Student: Which surface of the target does this binder cover?

Tutor: The target is a bacterial cytoplasmic protein, and the binder, a nanobody, covers a surface made mostly of loops, where hydrophobic side chains lie among acidic ones. All the structures and outcomes we discuss are computed predictions, not laboratory measurements.

Student: Here is the target sequence: MVIYDPEYLQQAHRASIFHKTQIEQSDICGCFYCLGIFYPDGILEWTDQENSAGETAWCPLCAMDAVIGSASGFPVTDRGFLIQMNAKWFSSDDDDETDE

And here is the starting nanobody: EVQLVESGGGVVQPGGSLRLSCAASGFTLSDYRMYWYRQAAGIERELIASINSRGGTAYVDSVKGRFTISRDNSENTMYLQMNSLRAEDTGLYYCARNARKGDRLRRRHKRPKLYWGQGTLVTVSS

Computed backbone of the complex, before any changes:
Amino acid sequence: MVIYDPEYLQQAHRASIFHKTQIEQSDICGCFYCLGIFYPDGILEWTDQENSAGETAWCPLCAMDAVIGSASGFPVTDRGFLIQMNAKWFSSDDDDETDE
Amino acid sequence: EVQLVESGGGVVQPGGSLRLSCAASGFTLSDYRMYWYRQAAGIERELIASINSRGGTAYVDSVKGRFTISRDNSENTMYLQMNSLRAEDTGLYYCARNARKGDRLRRRHKRPKLYWGQGTLVTVSS
């Protein structure tokens, strides 16, 4: 199993925001929250519309802003990569939001 | 109180169809992102389909083209139409509601709490 070093995962995280152009150039996307894999045309929602660096995709399955496109050069379909990203960025240290 | 009650599971042959229902009470279903998950024996629950508050739908590749998520707001009920069923689709099927209304913009490094139904069993065997 490939073990990714923390610096590589840190760089991959930067590819998960302000990335609309890159996503549109991608063949496939992965989400490192729900581990879903999907085509860019499946993306339904974008945020950061007023950011000059570009918009950010929400995962169409889970709505987390954790999408990376293949045009980034990161191995977005490697489950081990997505799992290691998940472990680094989504620990259980902040997990309860309740609607009132 | 928030409640989700799944129904419609059963035994079906490969290639067959089933329609699952998720009856919601204690909230307006169309105000929330809703999910279908499934769980095969010995495996963690898998997100397979979602519908956002605006009616937009998404599917994992393994079910895309075979399963259709929908909702009927007048009955406060969500559905999963499952066609061309395969043995690997066997499992407990759960509906789930997002913790927050609508499509929140500031989810960063959080694990959202979901509200779960009890599950309905789907068995695909000959």

How do they meet?

Tutor: Numbering runs sequentially along each chain, without an antibody scheme. The binder's framework and CDR2 rest against target Leu61, CDR1 lies against target Cys62 and Ala63, and CDR3 reaches target Tyr33, Trp58, Met64 and the acidic tail.

Student: The first design carries Gly56Leu/Arg107Tyr. Binder Gly56, in CDR2, grazes target Leu44, and Arg107, in CDR3, rests on target Met64. In which direction does the pair push predicted binding?

Tutor: Downward, so the starting design remains the running best. The variant has no reliable modelled pose, which leaves no contacts to interpret, and neither mutation can be blamed alone.

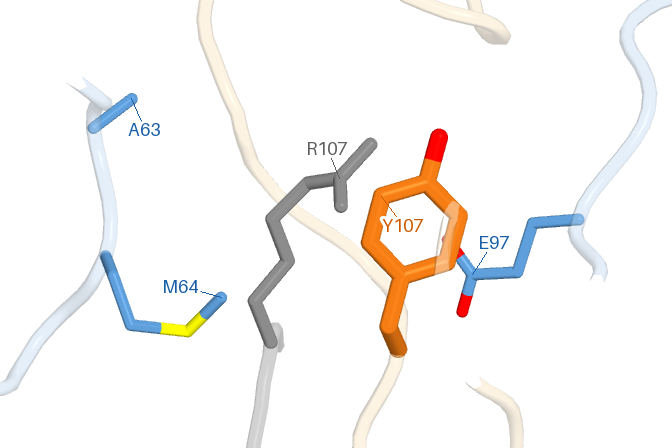
Arg107Tyr, overlaid on the earlier pose, with the old side chain in gray, the new one in orange, and target Ala63, Met64 and Glu97 in blue. Dashes in these pictures mark polar contacts in a single prediction; the text follows the consensus of the predictions, so the two can differ.

Student: In CDR3, Arg100 forms a salt bridge with target Glu97, and Asp103 brushes target Trp58. How's predicted binding affected by Arg100Val/Asp103Leu?

Tutor: Positively, by a wide margin, and this becomes the running best. Binder Val100 has no stable contact, and Leu103 only skims target Ala63 and Glu100. Elsewhere in CDR3, Leu105 and Arg111 gain packing against target Tyr33 and Arg107 hydrogen-bonds to target His13, while binder His109 and Pro112 lose packing. The loop may settle differently, but the credit belongs to the pair.

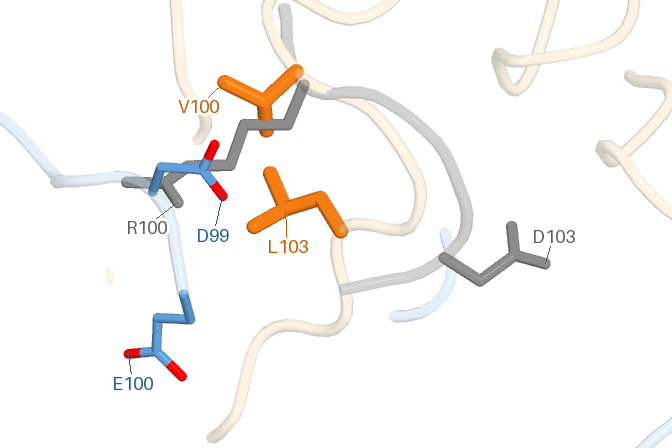
Arg100Val/Asp103Leu near target Asp99 and Glu100, with the old binder overlaid on the new pose.

Student: Binder Leu105 now lies against target Tyr33 and Met64. Would Leu105Tyr make the binder better?

Tutor: Probably, yes. The predicted gain is large, and the mutation is kept. Tyr105 packs against target Ala63 and Met64, and its backbone hydrogen-bonds to that of Ala63. Its broad ring plausibly seats the loop where the two backbones can pair.

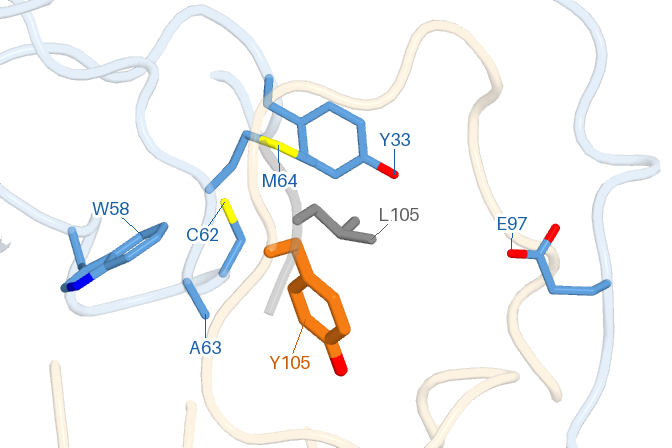
Leu105Tyr among target Tyr33, Trp58, Ala63 and Met64.

Student: Binder Arg33, in CDR1, hydrogen-bonds to the backbone of target Pro60 and Leu61 and leans on Cys62 and Ala63. Does Arg33Tyr weaken the interaction?

Tutor: Yes, it is predicted to weaken it greatly, and no dependable pose emerges. Arginine offers several hydrogen-bond donors on a flexible arm, and a rigid tyrosine probably cannot serve the same backbone carbonyls.

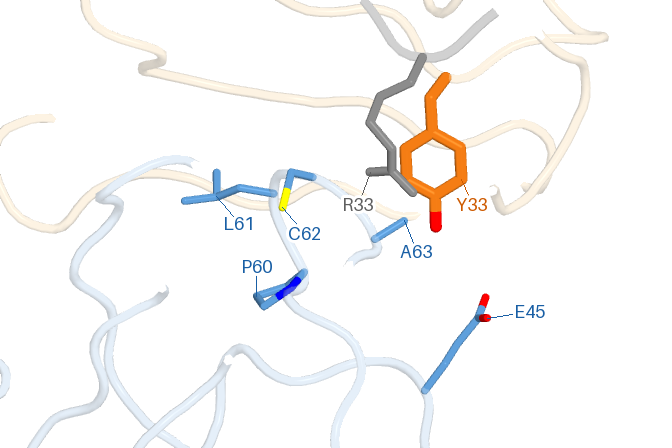
Arg33Tyr beside target Glu45 and the stretch from Pro60 to Ala63.

Student: Tyr105Gly removes the binder's ring from target Ala63 and Met64. Is complex formation favoured or disfavoured?

Tutor: Disfavoured, in the prediction. Gly105 makes only glancing contact with target Trp58 and Ala63, and the backbone hydrogen bond disappears. Glycine has the atoms for that bond, which suggests that the side chain helps hold them in place.

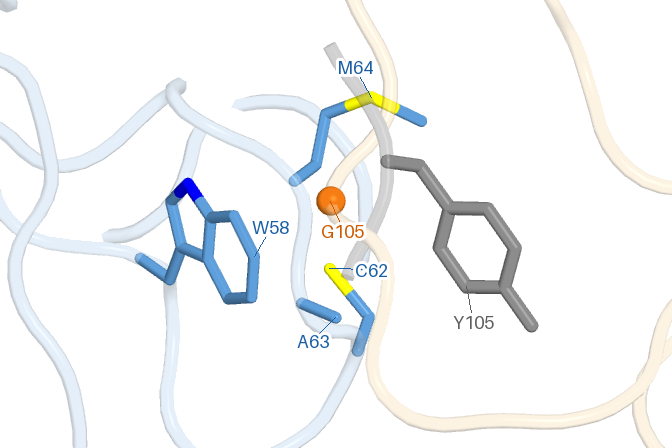
Tyr105Gly with target Trp58, Cys62, Ala63 and Met64.

Student: Tyr105Arg replaces that same ring with a long, charged side chain. In which direction does it push binding?

Tutor: Steeply downward, as modelled. Arg105 lies against target Trp58, without the bond to Ala63. Binder Arg108 gains a salt bridge with target Asp65 as binder Arg107 loses its own. Extra positive charge apparently cannot replace the ring's fit, even on an acidic target.

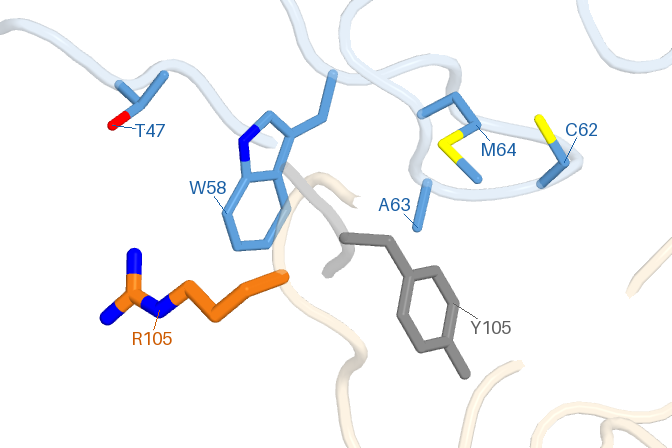
Tyr105Arg with target Thr47, Trp58, Ala63 and Met64.

Student: In CDR3, Ala99 brushes the target's tail, while Arg107 hydrogen-bonds to target His13 and Ser16 and forms a salt bridge with Asp65. How's predicted binding affected by Ala99Glu/Arg107Gly?

Tutor: It isn't, really, and the running best stands. Binder Glu99 finds no lasting partner, and Gly107 keeps only a backbone hydrogen bond to target Asp65. The arginine's contacts may be worth less than they appear, unless the two mutations offset each other.

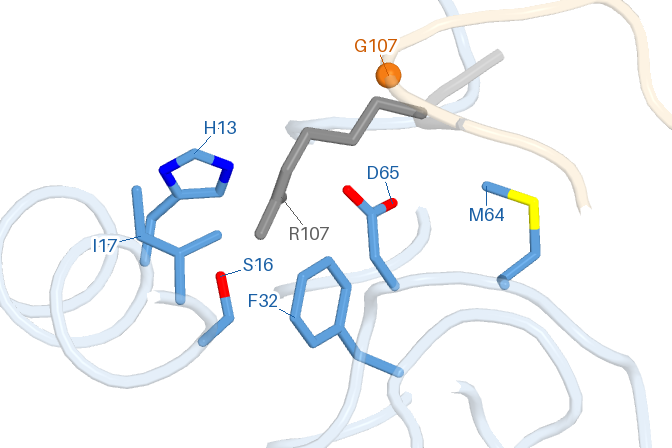
Arg107Gly with target His13, Ser16, Met64 and Asp65.

Student: Would Arg33Ser, putting a small polar residue where the binder's arginine meets target Pro60 to Ala63, make the binder better?

Tutor: Probably not; it looks far worse in the prediction. Ser33 holds no consistent contact and is presumably too short to reach. With both a bulky and a small replacement faring badly, arginine's combination of reach and hydrogen bonding seems to matter.

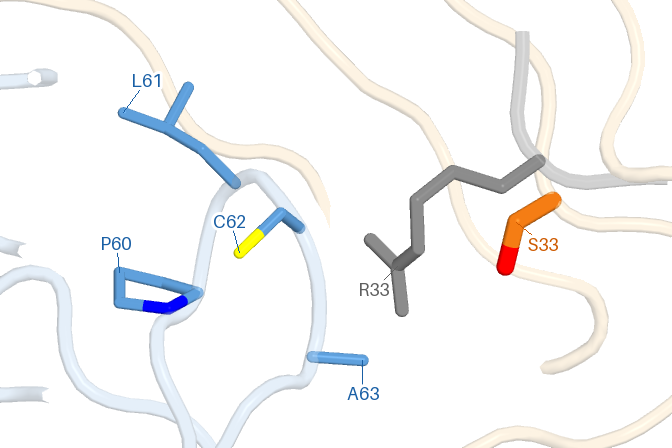
Arg33Ser facing target Pro60, Leu61, Cys62 and Ala63.

Student: Binder Asn98, near the start of CDR3, makes no regular contact with the target. Does Asn98Asp weaken the interaction?

Tutor: No, the modelled interaction tightens, and Asp98 joins the running best. It has no regular target contact either, and the binder even loses contacts with target Thr98 and Asn86. The contacts don't explain this gain; an effect on loop shape is only a guess.

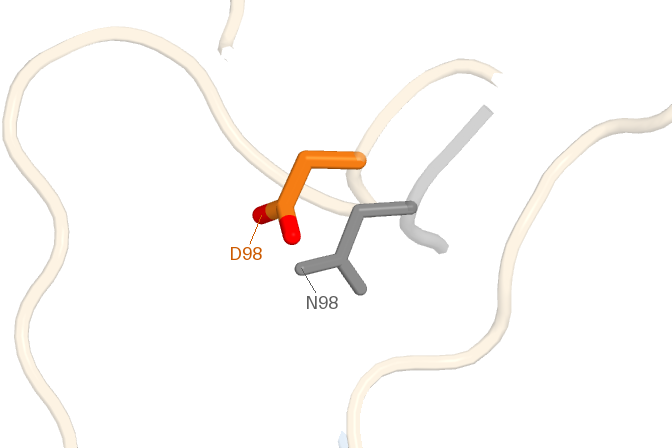
Asn98Asp, with no target residue close enough to draw.

Student: Is complex formation favoured or disfavoured by Gly56Val, where the binder's glycine just reaches target Leu44?

Tutor: Strongly disfavoured, by prediction. Valine still only grazes Leu44, and binder Ser50 loses its hydrogen bond to the backbone of target Pro60. Glycine permits backbone angles that other residues resist, so CDR2 may need it to keep its shape.

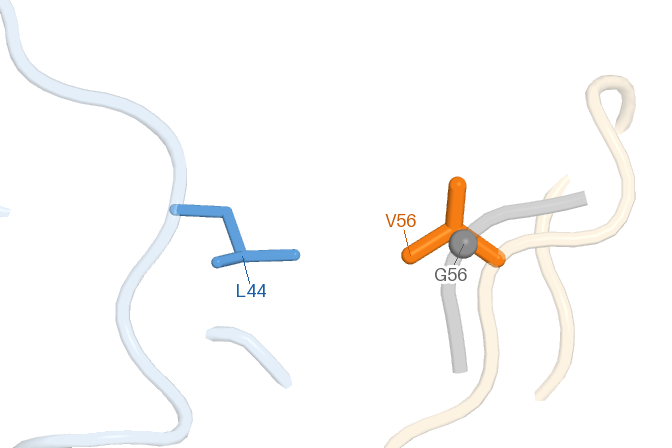
Gly56Val next to target Leu44.

Student: Binder Ala99 lightly touches target Glu97. In which direction does Ala99Glu alone push predicted binding?

Tutor: Nowhere; it stays put, and alanine is retained. Glu99 has no settled contact with the target, which may be why its negative charge costs nothing evident despite the acidic tail.

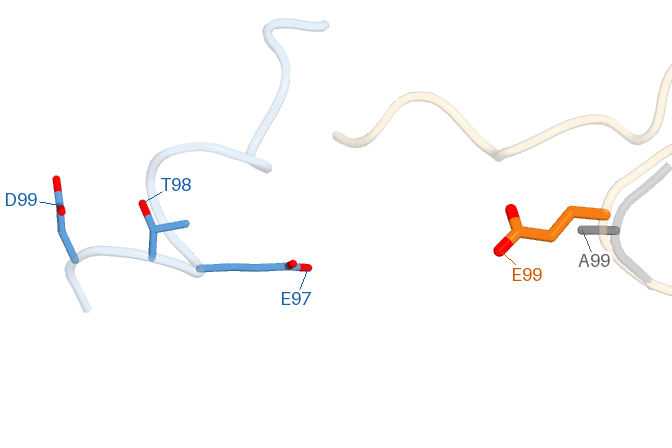
Ala99Glu near target Glu97, Thr98 and Asp99.

Student: In the running best, binder Val100 rests on target Glu97, and binder Tyr105 on target Glu45, Trp58 and Ala63. How's predicted binding affected by Val100Phe/Tyr105Asp?

Tutor: Very negatively. Phe100 spreads along target Glu97 to Asp99, but binder Asp105 holds nothing steadily, and framework Asp61 lets go of target Ile37 and Tyr39. Swapping a ring for a carboxylate near target Glu45 is a plausible cause, though this design doesn't separate the mutations.

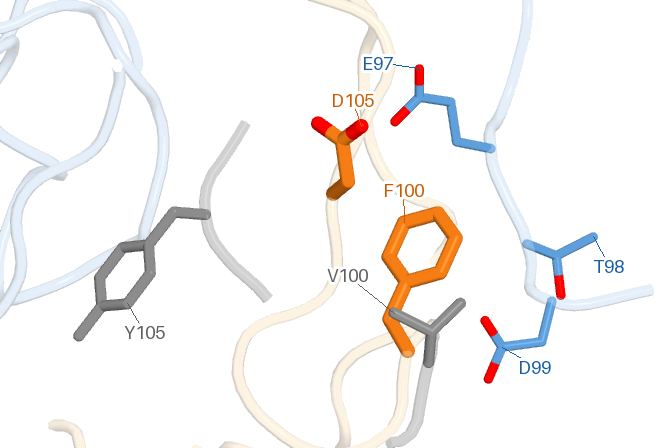
Val100Phe/Tyr105Asp with target Glu97, Thr98 and Asp99, the old binder overlaid on the new pose.

Student: Would Ala99Pro, stiffening the backbone where alanine skims target Glu97, make the binder better?

Tutor: Probably not; predicted binding looks unchanged, so it isn't kept. Pro99 has no persistent target contact. A position that accepts both glutamate and proline probably contributes little to the interface.

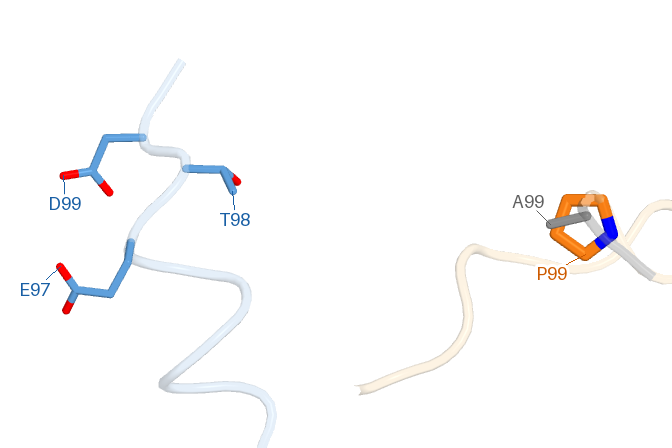
Ala99Pro near target Glu97, Thr98 and Asp99.

Student: Binder Pro112, late in CDR3, sits against target Tyr33. Does Pro112Asn weaken the interaction?

Tutor: No, the computed interaction is essentially unaffected, and proline stays. The backbone of Asn112 hydrogen-bonds to target Tyr33, so a polar contact may roughly repay the lost packing.

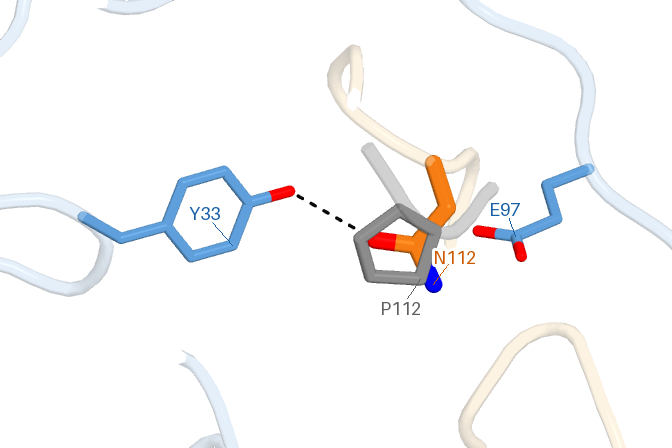
Pro112Asn with target Tyr33 and Glu97.

Student: Ala99Glu/Tyr105Arg changes both the alanine near target Glu97 and the ring on target Glu45, Trp58 and Ala63. Is complex formation favoured or disfavoured?

Tutor: Disfavoured, as predicted here. Binder Glu99 has no stable partner, and Arg105 scarcely reaches target Ala63. Since Ala99Glu alone is neutral in this background, losing the tyrosine is the likely cause.

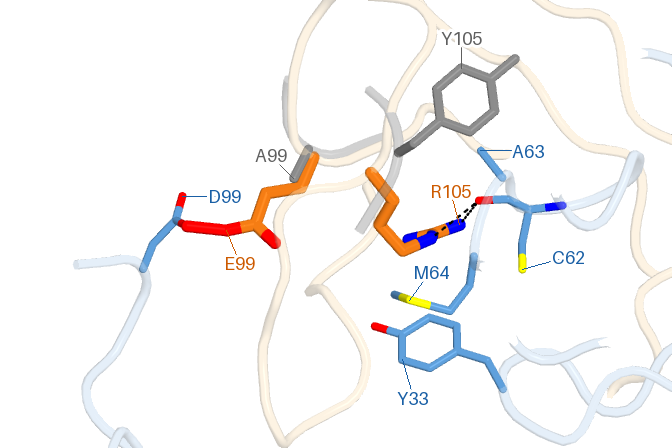
Ala99Glu/Tyr105Arg with target Tyr33, Ala63, Met64 and Asp99, the old binder overlaid on the new pose.

Student: Binder Thr57, in CDR2, has a faint contact with target Leu44. In which direction does Thr57Glu push binding?

Tutor: Nowhere; predicted binding holds level, and the running best is unchanged. Glu57 keeps the same faint contact. It probably stays largely in solvent, where a charge is easily accommodated.

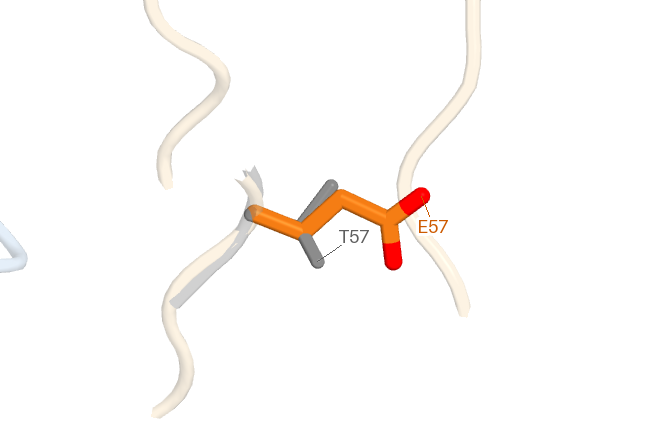
Thr57Glu, with no target residue near enough to show.

Student: Binder Ser50, in CDR2, nestles against target Leu61 and hydrogen-bonds to the backbone there and at Pro60, while binder Ala99 grazes target Glu97. How's predicted binding affected by Ser50Arg/Ala99Ser?

Tutor: Negatively, and severely, with no trustworthy pose. Position 99 tolerates other replacements, so suspicion falls on arginine crowding the space that serine fits, although Ser50Arg is not seen alone.

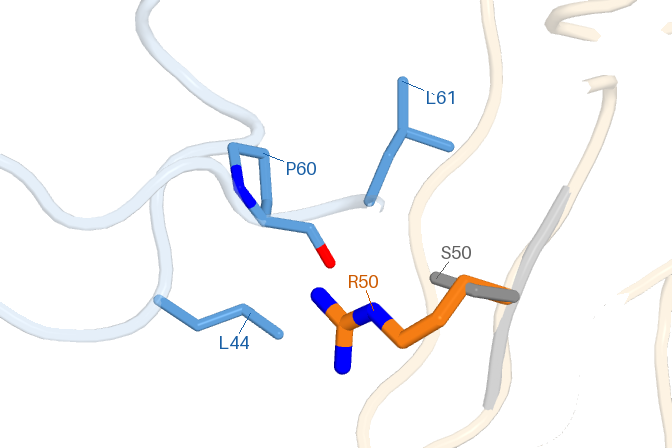
Ser50Arg, overlaid on the earlier pose, with target Leu44, Pro60 and Leu61.

Student: Binder Gly56 skims target Leu44, and Lys110, in CDR3, skims target Met64 and Asp95. Would Gly56Phe/Lys110Trp make the binder better?

Tutor: Probably not; the prediction is far worse. Both rings do find packing, Phe56 on target Leu44 and Trp110 on target Met64, so the new contacts don't account for the loss. It fits a need for glycine at binder position 56, but tryptophan may share the blame.

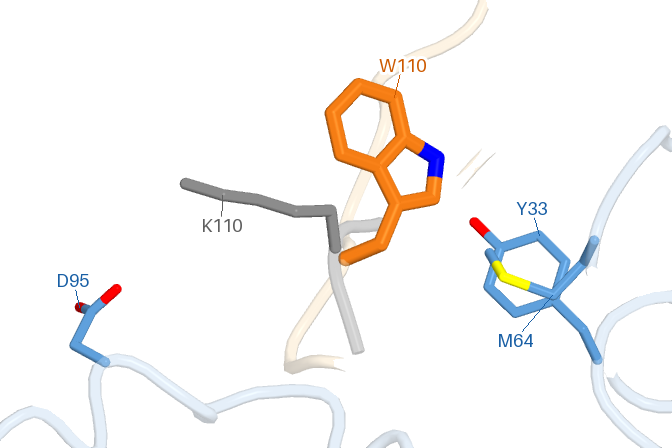
Lys110Trp with target Tyr33, Met64 and Asp95.

Student: Tyr105Met puts a flexible hydrophobic chain in place of the ring on target Glu45, Trp58 and Ala63. Does it weaken the interaction?

Tutor: Yes, it weakens the modelled interaction. Met105 lies against target Thr47, Trp58 and Asp65, no longer on Ala63. Binder Arg108 gains a salt bridge with target Asp65, but binder Arg111 comes off target Tyr33. Hydrophobicity alone seems insufficient here.

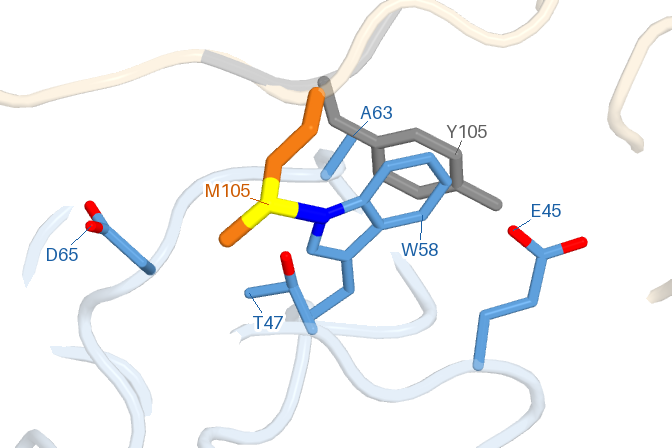
Tyr105Met among target Glu45, Thr47, Trp58, Ala63 and Asp65.

Student: Which design is best overall?

Tutor: The one carrying Asn98Asp/Arg100Val/Asp103Leu/Leu105Tyr. It is predicted to bind far better than the start, and its interface is modelled with confidence.

Its sequence is: EVQLVESGGGVVQPGGSLRLSCAASGFTLSDYRMYWYRQAAGIERELIASINSRGGTAYVDSVKGRFTISRDNSENTMYLQMNSLRAEDTGLYYCARDAVKGLRYRRRHKRPKLYWGQGTLVTVSS

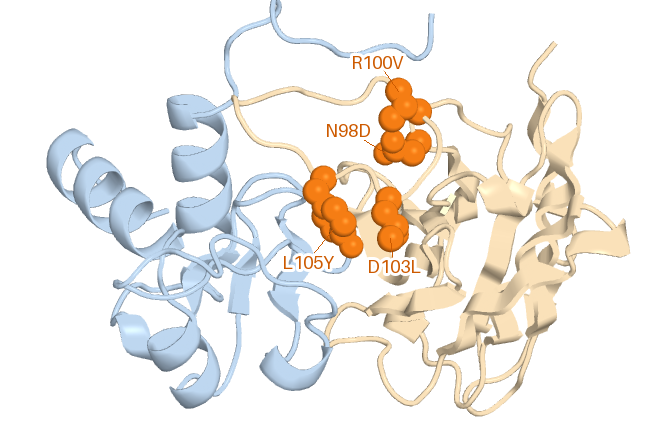
The whole final complex, with the target in pale blue, the binder in pale orange and the side chains that differ from the start as orange spheres.

Student: So what does this target want from a binder?

Tutor: The predictions favour tyrosine at binder position 105, against target Glu45, Trp58 and Ala63, over leucine, methionine, glycine or arginine. Around it, CDR3 arginines meet the target's acids: Arg104 and Arg106 pair with target Glu97, Arg107 with target Asp48 and Asp65, and Arg111 with target Asp93. Not every salt bridge need be essential, as the design lacking Arg107 suggests. Binder Asp98 and the Val100 and Leu103 pair are also favoured, for less clear reasons.

Outside CDR3, the modelled interface uses binder Leu47, Ala58 and a small, hydrogen-bonding Ser50 around target Leu61, while framework Asp61 and Lys64 engage target Ile37, Tyr39 and Asp41. The predictions favour keeping binder Gly56 and Arg33 too, although neither is among the final model's steady contacts. Binder positions 57, 99 and 112 accept the replacements tried, without benefit. What they argue against is replacing the binder's Arg33 or Tyr105, adding a side chain at 56 and, probably, adding bulk at 50.